The target was a PIN domain-containing protein from Candidatus Lokiarchaeota.

Target sequence: MIHLVIDTNIIYSAIYNKNGIERQLLNCIIDNDEIQLFAPVIFWDEILRNLSKKLNFQEETVNSILSQFDIIEISPKQYETKIVEARSLIFHENDIPFVACALFLNAPIWSGNETHFKALDKSKKVIWFNSKRLNDFLKKATSIN
Starting binder sequence: MTPVERAILALMEYEFRTGRPSDRALRLFKRFRRLLRRNGLFFVYRDGRFRVYRVPRDPLEEI

Here is the predicted structure of the unmutated complex.
Amino acid sequence: MIHLVIDTNIIYSAIYNKNGIERQLLNCIIDNDEIQLFAPVIFWDEILRNLSKKLNFQEETVNSILSQFDIIEISPKQYETKIVEARSLIFHENDIPFVACALFLNAPIWSGNETHFKALDKSKKVIWFNSKRLNDFLKKATSIN
Amino acid sequence: MTPVERAILALMEYEFRTGRPSDRALRLFKRFRRLLRRNGLFFVYRDGRFRVYRVPRDPLEEI
Repeated sequence: MIHLVIDTNIIYSAIYNKNGIERQLLNCIIDNDEIQLFAPVIFWDEILRNLSKKLNFQEETVNSILSQFDIIEISPKQYETKIVEARSLIFHENDIPFVACALFLNAPIWSGNETHFKALDKSKKVIWFNSKRLNDFLKKATSIN
Repeated sequence: MTPVERAILALMEYEFRTGRPSDRALRLFKRFRRLLRRNGLFFVYRDGRFRVYRVPRDPLEEI
């Protein structure tokens, strides 16, 4: 089974572009038994704040949208032992929980924020996928029967 | 939601609280999620609990 940590910007891309690669990938992933999405607890807090502020969505609407994507929360208690290592791999404070979650799960991170996550390519401790890389990876993984 | 379905969710809540979810637990979770979706029920795991929502067929189409 492929474990995958998802960043908040993937949700924004999927909402804003009905025909975008992020929306297509999310729809494929939620119906695939061999792929499971995860996120640290701050993922939901960030999305609620952002969608409430920018699109004036009610909390119930945001929770309804997110409930479709089958994303499992990883609590701070679960990933806390990975925070020191995660801090050494990136330099943006808000990304530390996502990298710690990925280290805890031994899973790649899916994010469109290249500026923040490209540093992971150097250490190779955590695999970073943008949507293009993820799509290519999943095509190869599912073609091997 | 039936008492059996509630019990399955409680077992899965225990599995997810106590450590890294097993692949067996994740596969059961995905099959159970699809069963609930056929009845218009979606759920998310938050704060150590599964929260169940009744949602439109495709809320992304409503955005």

The effect of each mutation was inferred from how well a computed structure supported the interface, so the structures and outcomes below are all predictions, and none was measured.

The first round made a single mutation, D23F, in the binder's second helix. My reading is that it probably cost affinity, and the starting design remained the baseline. In that design, the binder's D23 lay against the target's M1 and hydrogen-bonded to its H3. The F23 variant gave no reliable placement on the target, so its new contacts could not be read. A likely reason is that phenylalanine, with no polar group in its side chain, could not replace the bond to H3.

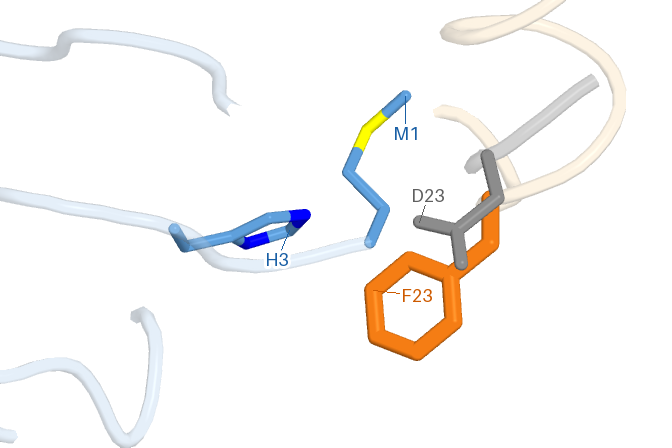
Close-up of D23F, with the old side chain in gray, the new one in orange and the target's M1 and H3 in blue. Dashes in these pictures mark polar contacts in a single prediction; only those that persist from model to model count as bonds in the text.

The second round tested I63V, at the binder's C-terminal end. The entry for this variant reads: predicted to be an equivalent binder. The baseline was unchanged. The binder's I63 had reached three hydrophobic target residues, I15, F57 and I65, whereas V63 kept only F57. Two contacts elsewhere also disappeared, from the binder's R20 to the target's F104 and from F29 to D70. Valine is smaller than isoleucine, which probably explains the shorter reach at position 63, but the prediction hardly registered the loss.

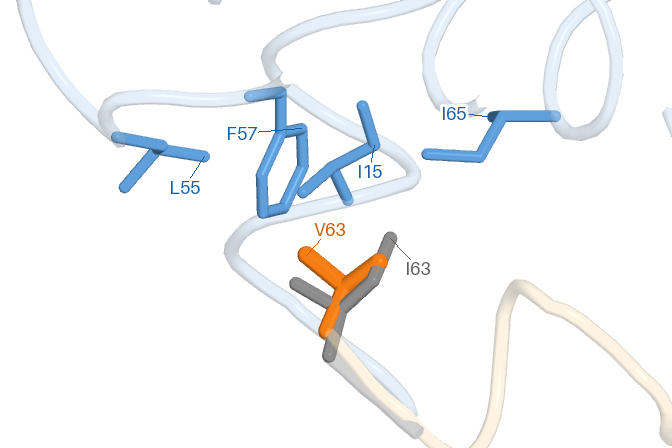
Close-up of I63V, with the target's I15, L55, F57 and I65.

The third round combined R37N in the second helix, Y53N in the second strand and D58H in the loop that follows. The predicted outcome was no real change in binding to the target, and the baseline stayed as it was. R37 had formed a salt bridge with the target's D31 and rested on I30, Y53 had touched N63, and D58 had only grazed Q68. None of the three replacements kept a lasting contact. The binder's R20 also lost F104, and its L26 lost H3 and F38. Asparagine carries no charge, so the salt bridge to D31 could not survive, yet the set as a whole was tolerated.

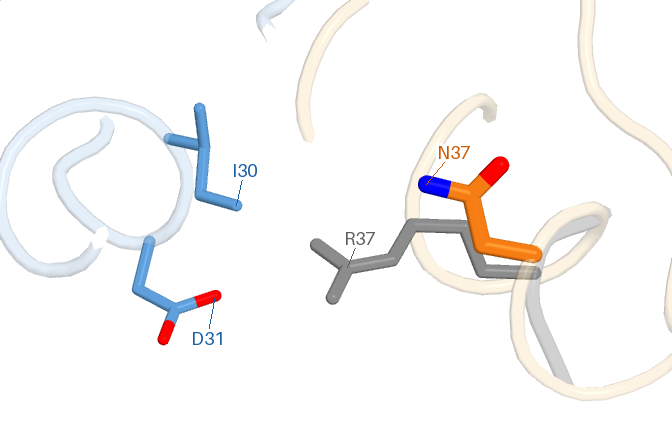
Close-up of R37N, with the target's I30 and D31.

The fourth round joined P21G, just before the second helix, to R27S within it and D58K near the C-terminus. Seemingly, this variant's affinity for the target was lower than the baseline's, and the mutations were not kept. In the baseline, R27 lay over the target's M1 and formed a salt bridge with E34, P21 had no lasting contact, and D58 just brushed Q68. The model could not place the variant with confidence. The uncharged serine could not have preserved the salt bridge to E34, which may have contributed, but the round did not separate the three mutations.

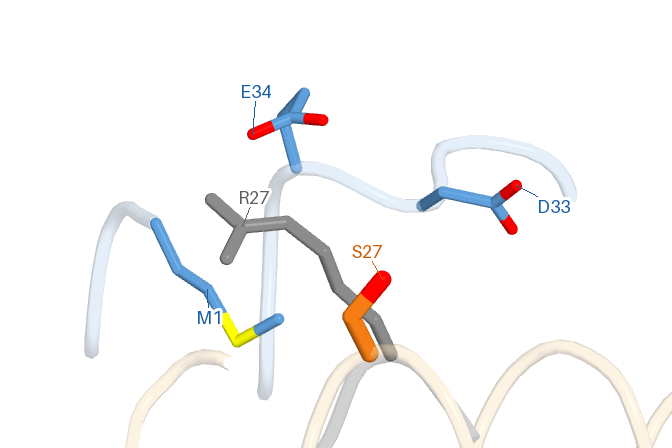
Close-up of R27S, with the target's M1, D33 and E34.

The fifth round paired R20K, in the loop between the helices, with L60N near the C-terminus. As I see it, the pair was a predicted non-event for binding, and the baseline held. K20 reproduced the contacts listed for R20: a hydrogen bond to the target's H3, another to the backbone of L105, and packing against F104 and L105. Lysine shares arginine's positive charge and length, which probably made the exchange easy. N60, by contrast, lost the target's R23 and F69, and the binder's V55 let go of S64. These losses carried no visible penalty.

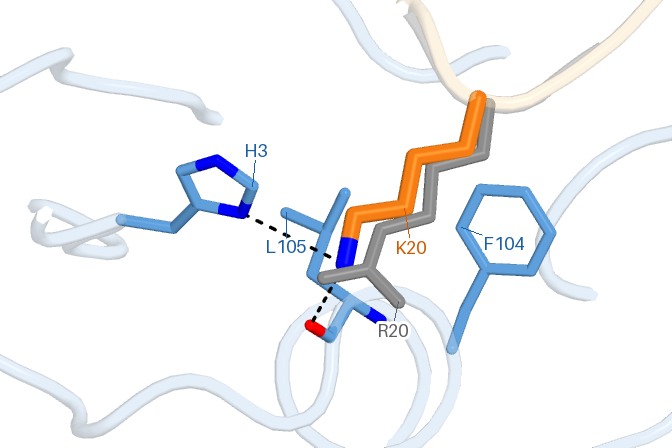
Close-up of R20K, with the target's H3, F104 and L105.

The sixth round brought together F29I in the second helix, R46P in the first strand and D58F in the C-terminal loop. My reading is a probable loss in affinity, so the baseline was retained. Before the change, F29 had covered the target's D70 and I72, while R46 had lain against W44 and E73 and formed salt bridges with D45 and E73. D58 had made only slight contact with Q68. No trustworthy placement was obtained for the variant. Proline has no charge with which to answer D45 and E73, a plausible part of the loss, though the mutations at positions 29 and 58 could also have contributed.

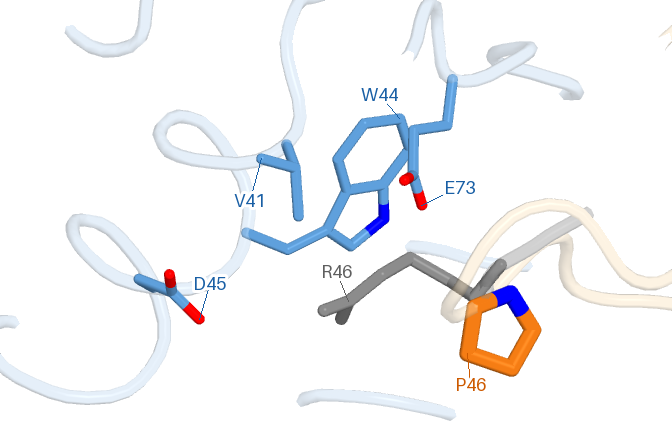
Close-up of R46P, with the target's V41, W44, D45 and E73.

The seventh round changed the same helix position to tyrosine, F29Y, together with R57G in the C-terminal loop. The entry for this variant reads: predicted to be an improved binder. Both mutations were carried into a new baseline. Y29 kept the contacts with the target's D70 and I72 and added a hydrogen bond to D70. Position 57 had no lasting target contact before or after. Elsewhere, the binder's F16 gained a hydrogen bond from its backbone to Q78, D23 gained one to the backbone of M1, and K30 gained one to Q36. Tyrosine keeps the aromatic ring and adds a hydroxyl group, which suits a site where I72 lies beside the acidic D70. F29Y was therefore the likelier contributor, but it was not tested apart from R57G.

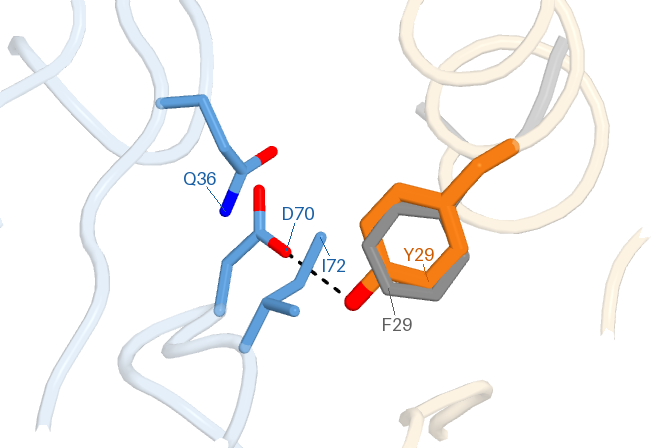
Close-up of F29Y, with the target's Q36, D70 and I72.

The eighth round combined R33H in the second helix with I63K at the C-terminus. The predicted outcome was a loss of binding to the target, and the baseline was kept. R33 had formed a salt bridge with the target's D70, packed against it, and hydrogen-bonded to the backbone of Q68. H33 still packed against D70 and hydrogen-bonded to it, but the salt bridge and the bond to Q68 were gone. K63 lost I15, F57 and I65 altogether. The binder's K30 exchanged its hydrogen bond to Q36 for a contact with I35. A charged lysine is poorly suited to the hydrophobic group around position 63, a probable factor that cannot be separated from R33H.

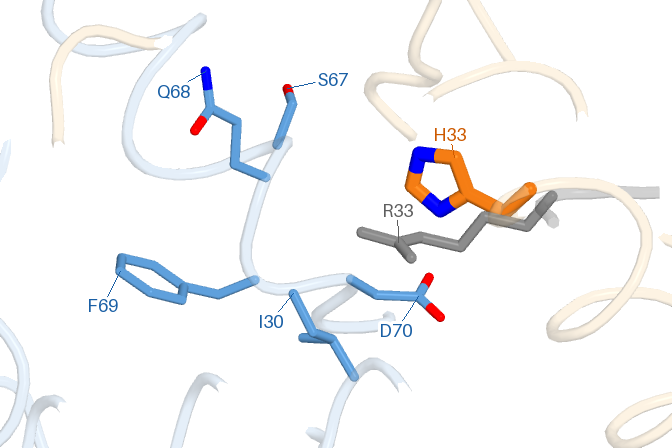
Close-up of R33H, with the target's I30, S67, Q68, F69 and D70.

The ninth round made F16K in the first helix, R34E in the second and P59Y in the C-terminal loop. Seemingly, the variant's affinity for the target was far lower than the baseline's, and none of the three was adopted. F16 had rested on the target's I72 and used its backbone to bond with Q78, R34 had formed a salt bridge with D33, and P59 had touched I65 and Q68. The variant had no dependable placement. R34E would have set a negative charge near the negative D33, so repulsion there probably played a part, with the shares of the other two unknown.

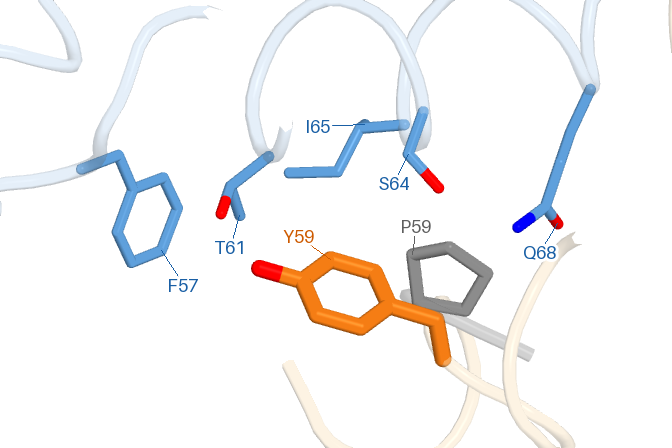
Close-up of P59Y, with the target's F57, T61, S64, I65 and Q68.

The tenth round placed two positive charges, L26K in the second helix and I63R at the C-terminus. As I see it, this was a large predicted loss for binding, and the baseline stood. L26 had been in contact with the target's M1, H3, Q36 and F38, and I63 with I15, F57 and I65. No credible placement emerged for the variant. Both mutations replaced a hydrophobic side chain with a charged one beside largely nonpolar neighbors, a likely cause of the damage, although the round did not show which mattered more.

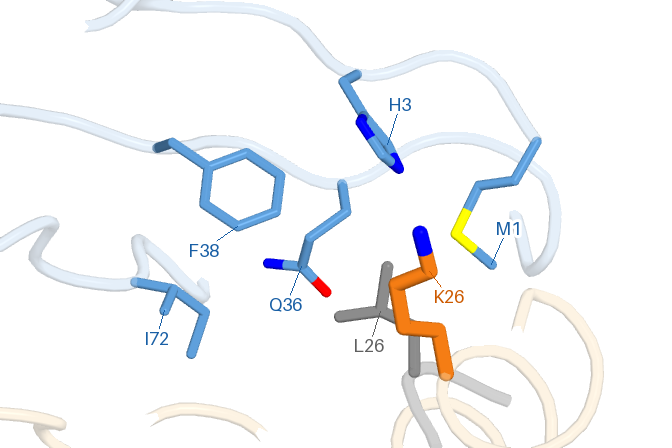
Close-up of L26K, with the target's M1, H3, Q36, F38 and I72.

The eleventh round made L26I alone, at the same helix position. My reading is that it probably gained affinity, and I26 joined the baseline. It kept the target's M1, Q36 and F38, gave up H3 and reached I72. Further away, the binder's K30 gained N32, R33 gained a salt bridge with D31, and V55 gained Q68. Isoleucine preserved the hydrophobic character and size of leucine, which explains why the change was tolerated. Why it was predicted to be better is less clear from the contacts, beyond these modest additions.

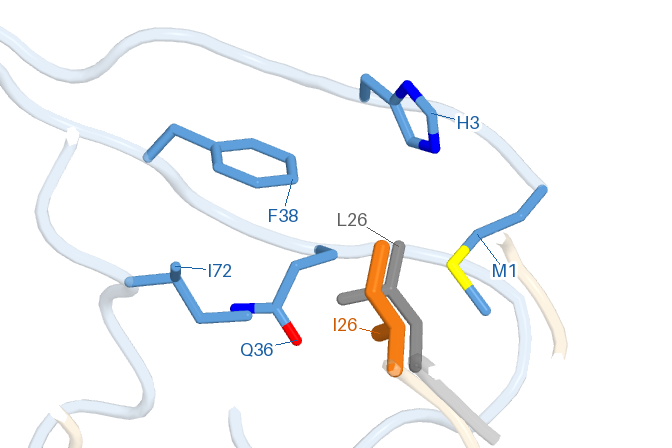
Close-up of L26I, with the target's M1, H3, Q36, F38 and I72.

The twelfth round combined D23Y in the second helix with Y45K and R46K in the first strand. The entry for this variant reads: predicted to be a badly impaired binder. The baseline did not change. D23 had lain against the target's M1 and hydrogen-bonded to H3, Y45 had packed against E73, and R46 had rested on W44 while forming a salt bridge with E73. The model again offered no placement that could be relied on. Tyrosine lacks aspartate's negative charge, and D23F had already been unfavorable on its own, so D23Y was a plausible contributor. The two lysines could not be judged separately.

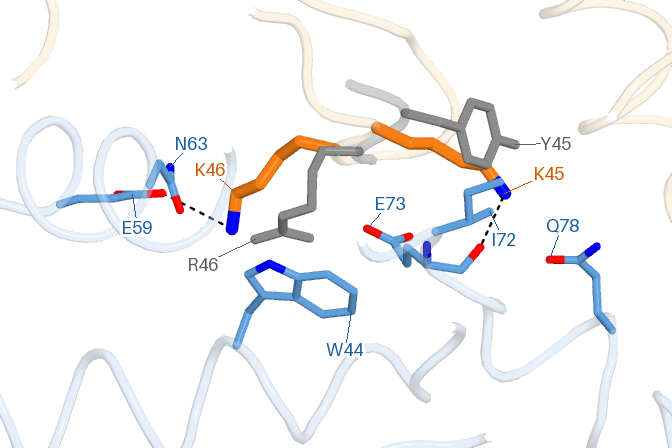
Close-up of R46K and Y45K, with the target's W44, E59, N63, I72, E73 and Q78.

The thirteenth round joined Y29L and R33K, both in the second helix, to P59K in the C-terminal loop. The predicted outcome was a large loss of binding to the target, and the baseline was retained. L29 lost the hydrogen bond to the target's D70 and only skimmed I72. K33 kept its salt bridge and packing with D70 and its bond to the backbone of S67, but lost the salt bridge to D31 and the bond to the backbone of Q68. Position 59 had no lasting contact either way. The binder's K30, R37 and Y53 also lost N32, D31 and S67 respectively. Leucine has no polar group to bond with D70, which probably accounts for part of the decline.

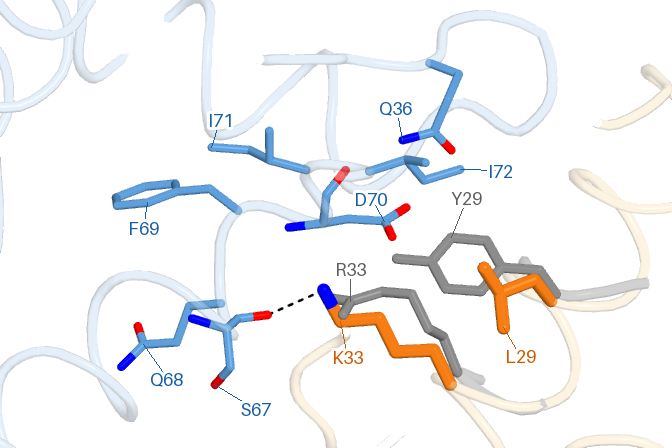
Close-up of R33K and Y29L, with the target's Q36, S67, Q68, F69, D70, I71 and I72.

The fourteenth round made V4E in the first helix, G19R in the loop between the helices and Y45F in the first strand. Seemingly, the variant's affinity for the target was higher than the baseline's, and all three mutations were carried forward. Position 4 had no lasting target contact in either version. R19 retained the hydrogen bond that G19's backbone had made to the target's Q78. F45 merely grazed I72 and E73, where Y45 had packed against E73. The binder's P21 gained a contact with F38. These small changes do not explain the gain, and it cannot be assigned to any one mutation.

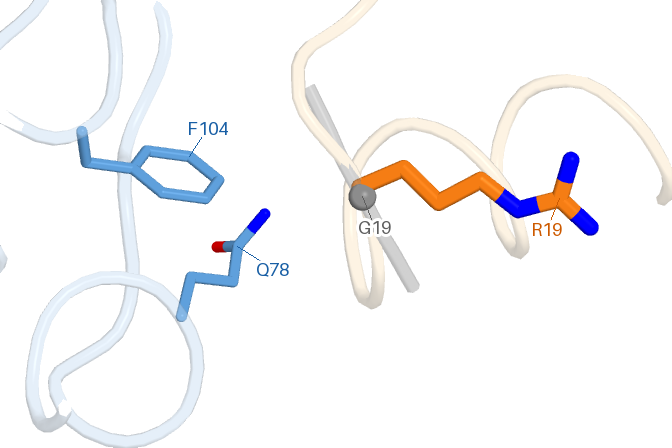
Close-up of G19R, with the target's Q78 and F104.

The fifteenth round combined T18S at the end of the first helix, F42L in the first strand and V55K in the C-terminal loop. As I see it, the set was a predicted non-event for binding, and the baseline stayed in place. S18, like T18, only brushed the target's Q78. L42 kept the contacts with S67 and Q68, probably because leucine is also hydrophobic. K55 was reduced to slight contact with S64 and Q68, while the binder's P56 gained Q68.

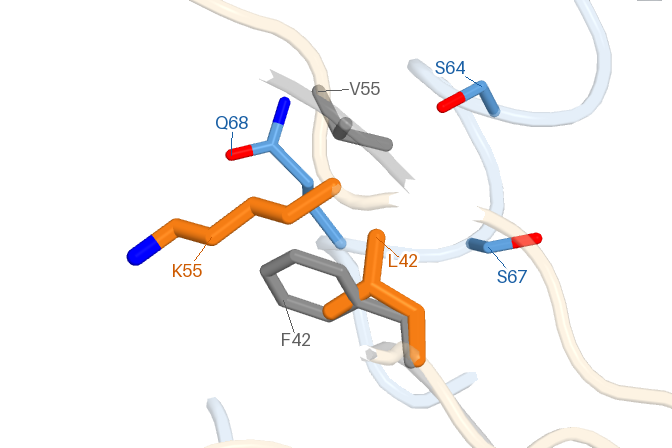
Close-up of F42L and V55K, with the target's S64, S67 and Q68.

The sixteenth round made R19W alone. My reading is a probable loss in affinity, so R19 remained in the baseline. The backbone of W19 still hydrogen-bonded to the target's Q78, and the only recorded loss was the contact between the binder's P21 and F38. Tryptophan is bulky and uncharged, unlike arginine, but the contacts do not show which property mattered.

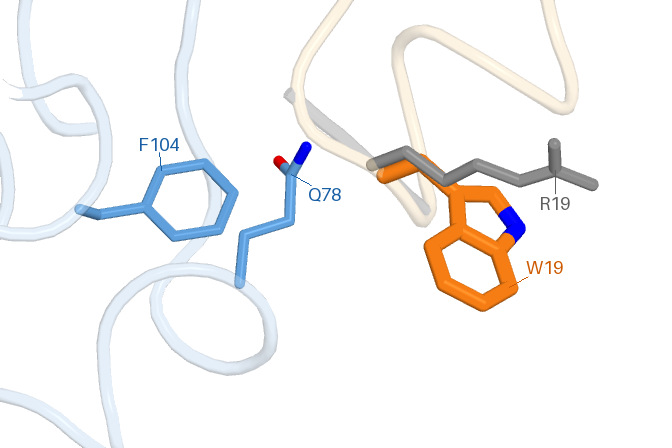
Close-up of R19W, with the target's Q78 and F104.

The seventeenth round combined D23H and K30N in the second helix with D47K in the turn after the first strand. The entry for this variant reads: predicted to be a badly impaired binder. The baseline was left unchanged. H23 still packed against the target's M1 but lost the hydrogen bonds to H3 and to the backbone of M1. K30 had formed a salt bridge with D70, hydrogen bonds to Q36 and to the backbones of N32 and I35, and packing with N32, D33 and Q36; N30 kept only the bond to Q36. K47 gained a salt bridge with E59 and kept its backbone bond to E73. The binder's R33 and R37 both lost their salt bridges with D31. Asparagine's lack of charge probably accounts for the lost bridge to D70, but the three mutations were not separated.

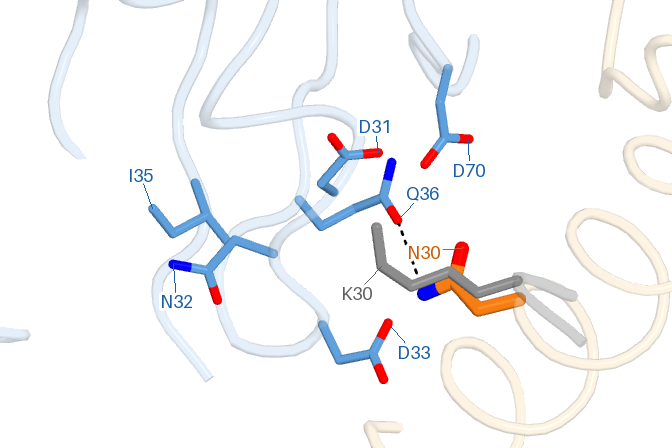
Close-up of K30N, with the target's D31, N32, D33, I35, Q36 and D70.

The best design overall was therefore the baseline set in the fourteenth round. It carried V4E, G19R, L26I, F29Y, Y45F and R57G, and was predicted to bind far better than the starting design.

Final binder sequence: MTPEERAILALMEYEFRTRRPSDRAIRLYKRFRRLLRRNGLFFVFRDGRFRVYRVPGDPLEEI

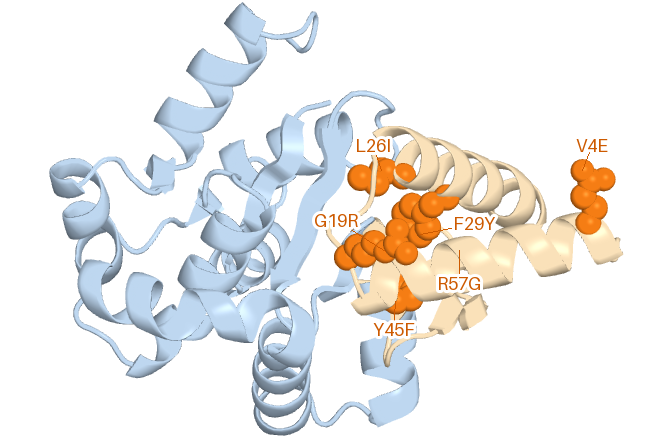
The whole final complex, with the target in pale blue, the binder in pale orange and the side chains that differ from the start as orange spheres.

Taken together, the predictions favor a binder whose second helix carries most of the interface. Position 26 calls for an uncharged hydrophobic side chain, with isoleucine preferred to leucine, against the target's M1, H3 and Q36. Position 23 favors aspartate, which bonds to H3 and the backbone of M1; phenylalanine was unfavorable alone, and tyrosine and histidine appeared only in losing combinations. Position 29 seems to want an aromatic ring with a hydroxyl group, to meet both I72 and D70, although tyrosine's advantage was never isolated.

The target's acidic stretch, D31, D33, E34 and D70, favors positive charge from the binder's K30, R33, R34 and, less certainly, R27. Arginine looks safest at position 33, since histidine and lysine both came with losses, though in company. R37 appears less critical, and lysine can probably stand in for arginine at position 20. In the first strand, R46 faces W44 and E73 and is best left alone, while position 42 accepted leucine. At the C-terminal end, position 63 tolerated valine, but lysine and arginine accompanied losses, so a hydrophobic residue is the prudent choice there. Position 19 favored arginine over tryptophan. Above all, the predictions advise against placing negative charge near the acidic stretch, or positive charge in the hydrophobic contacts at positions 26 and 63.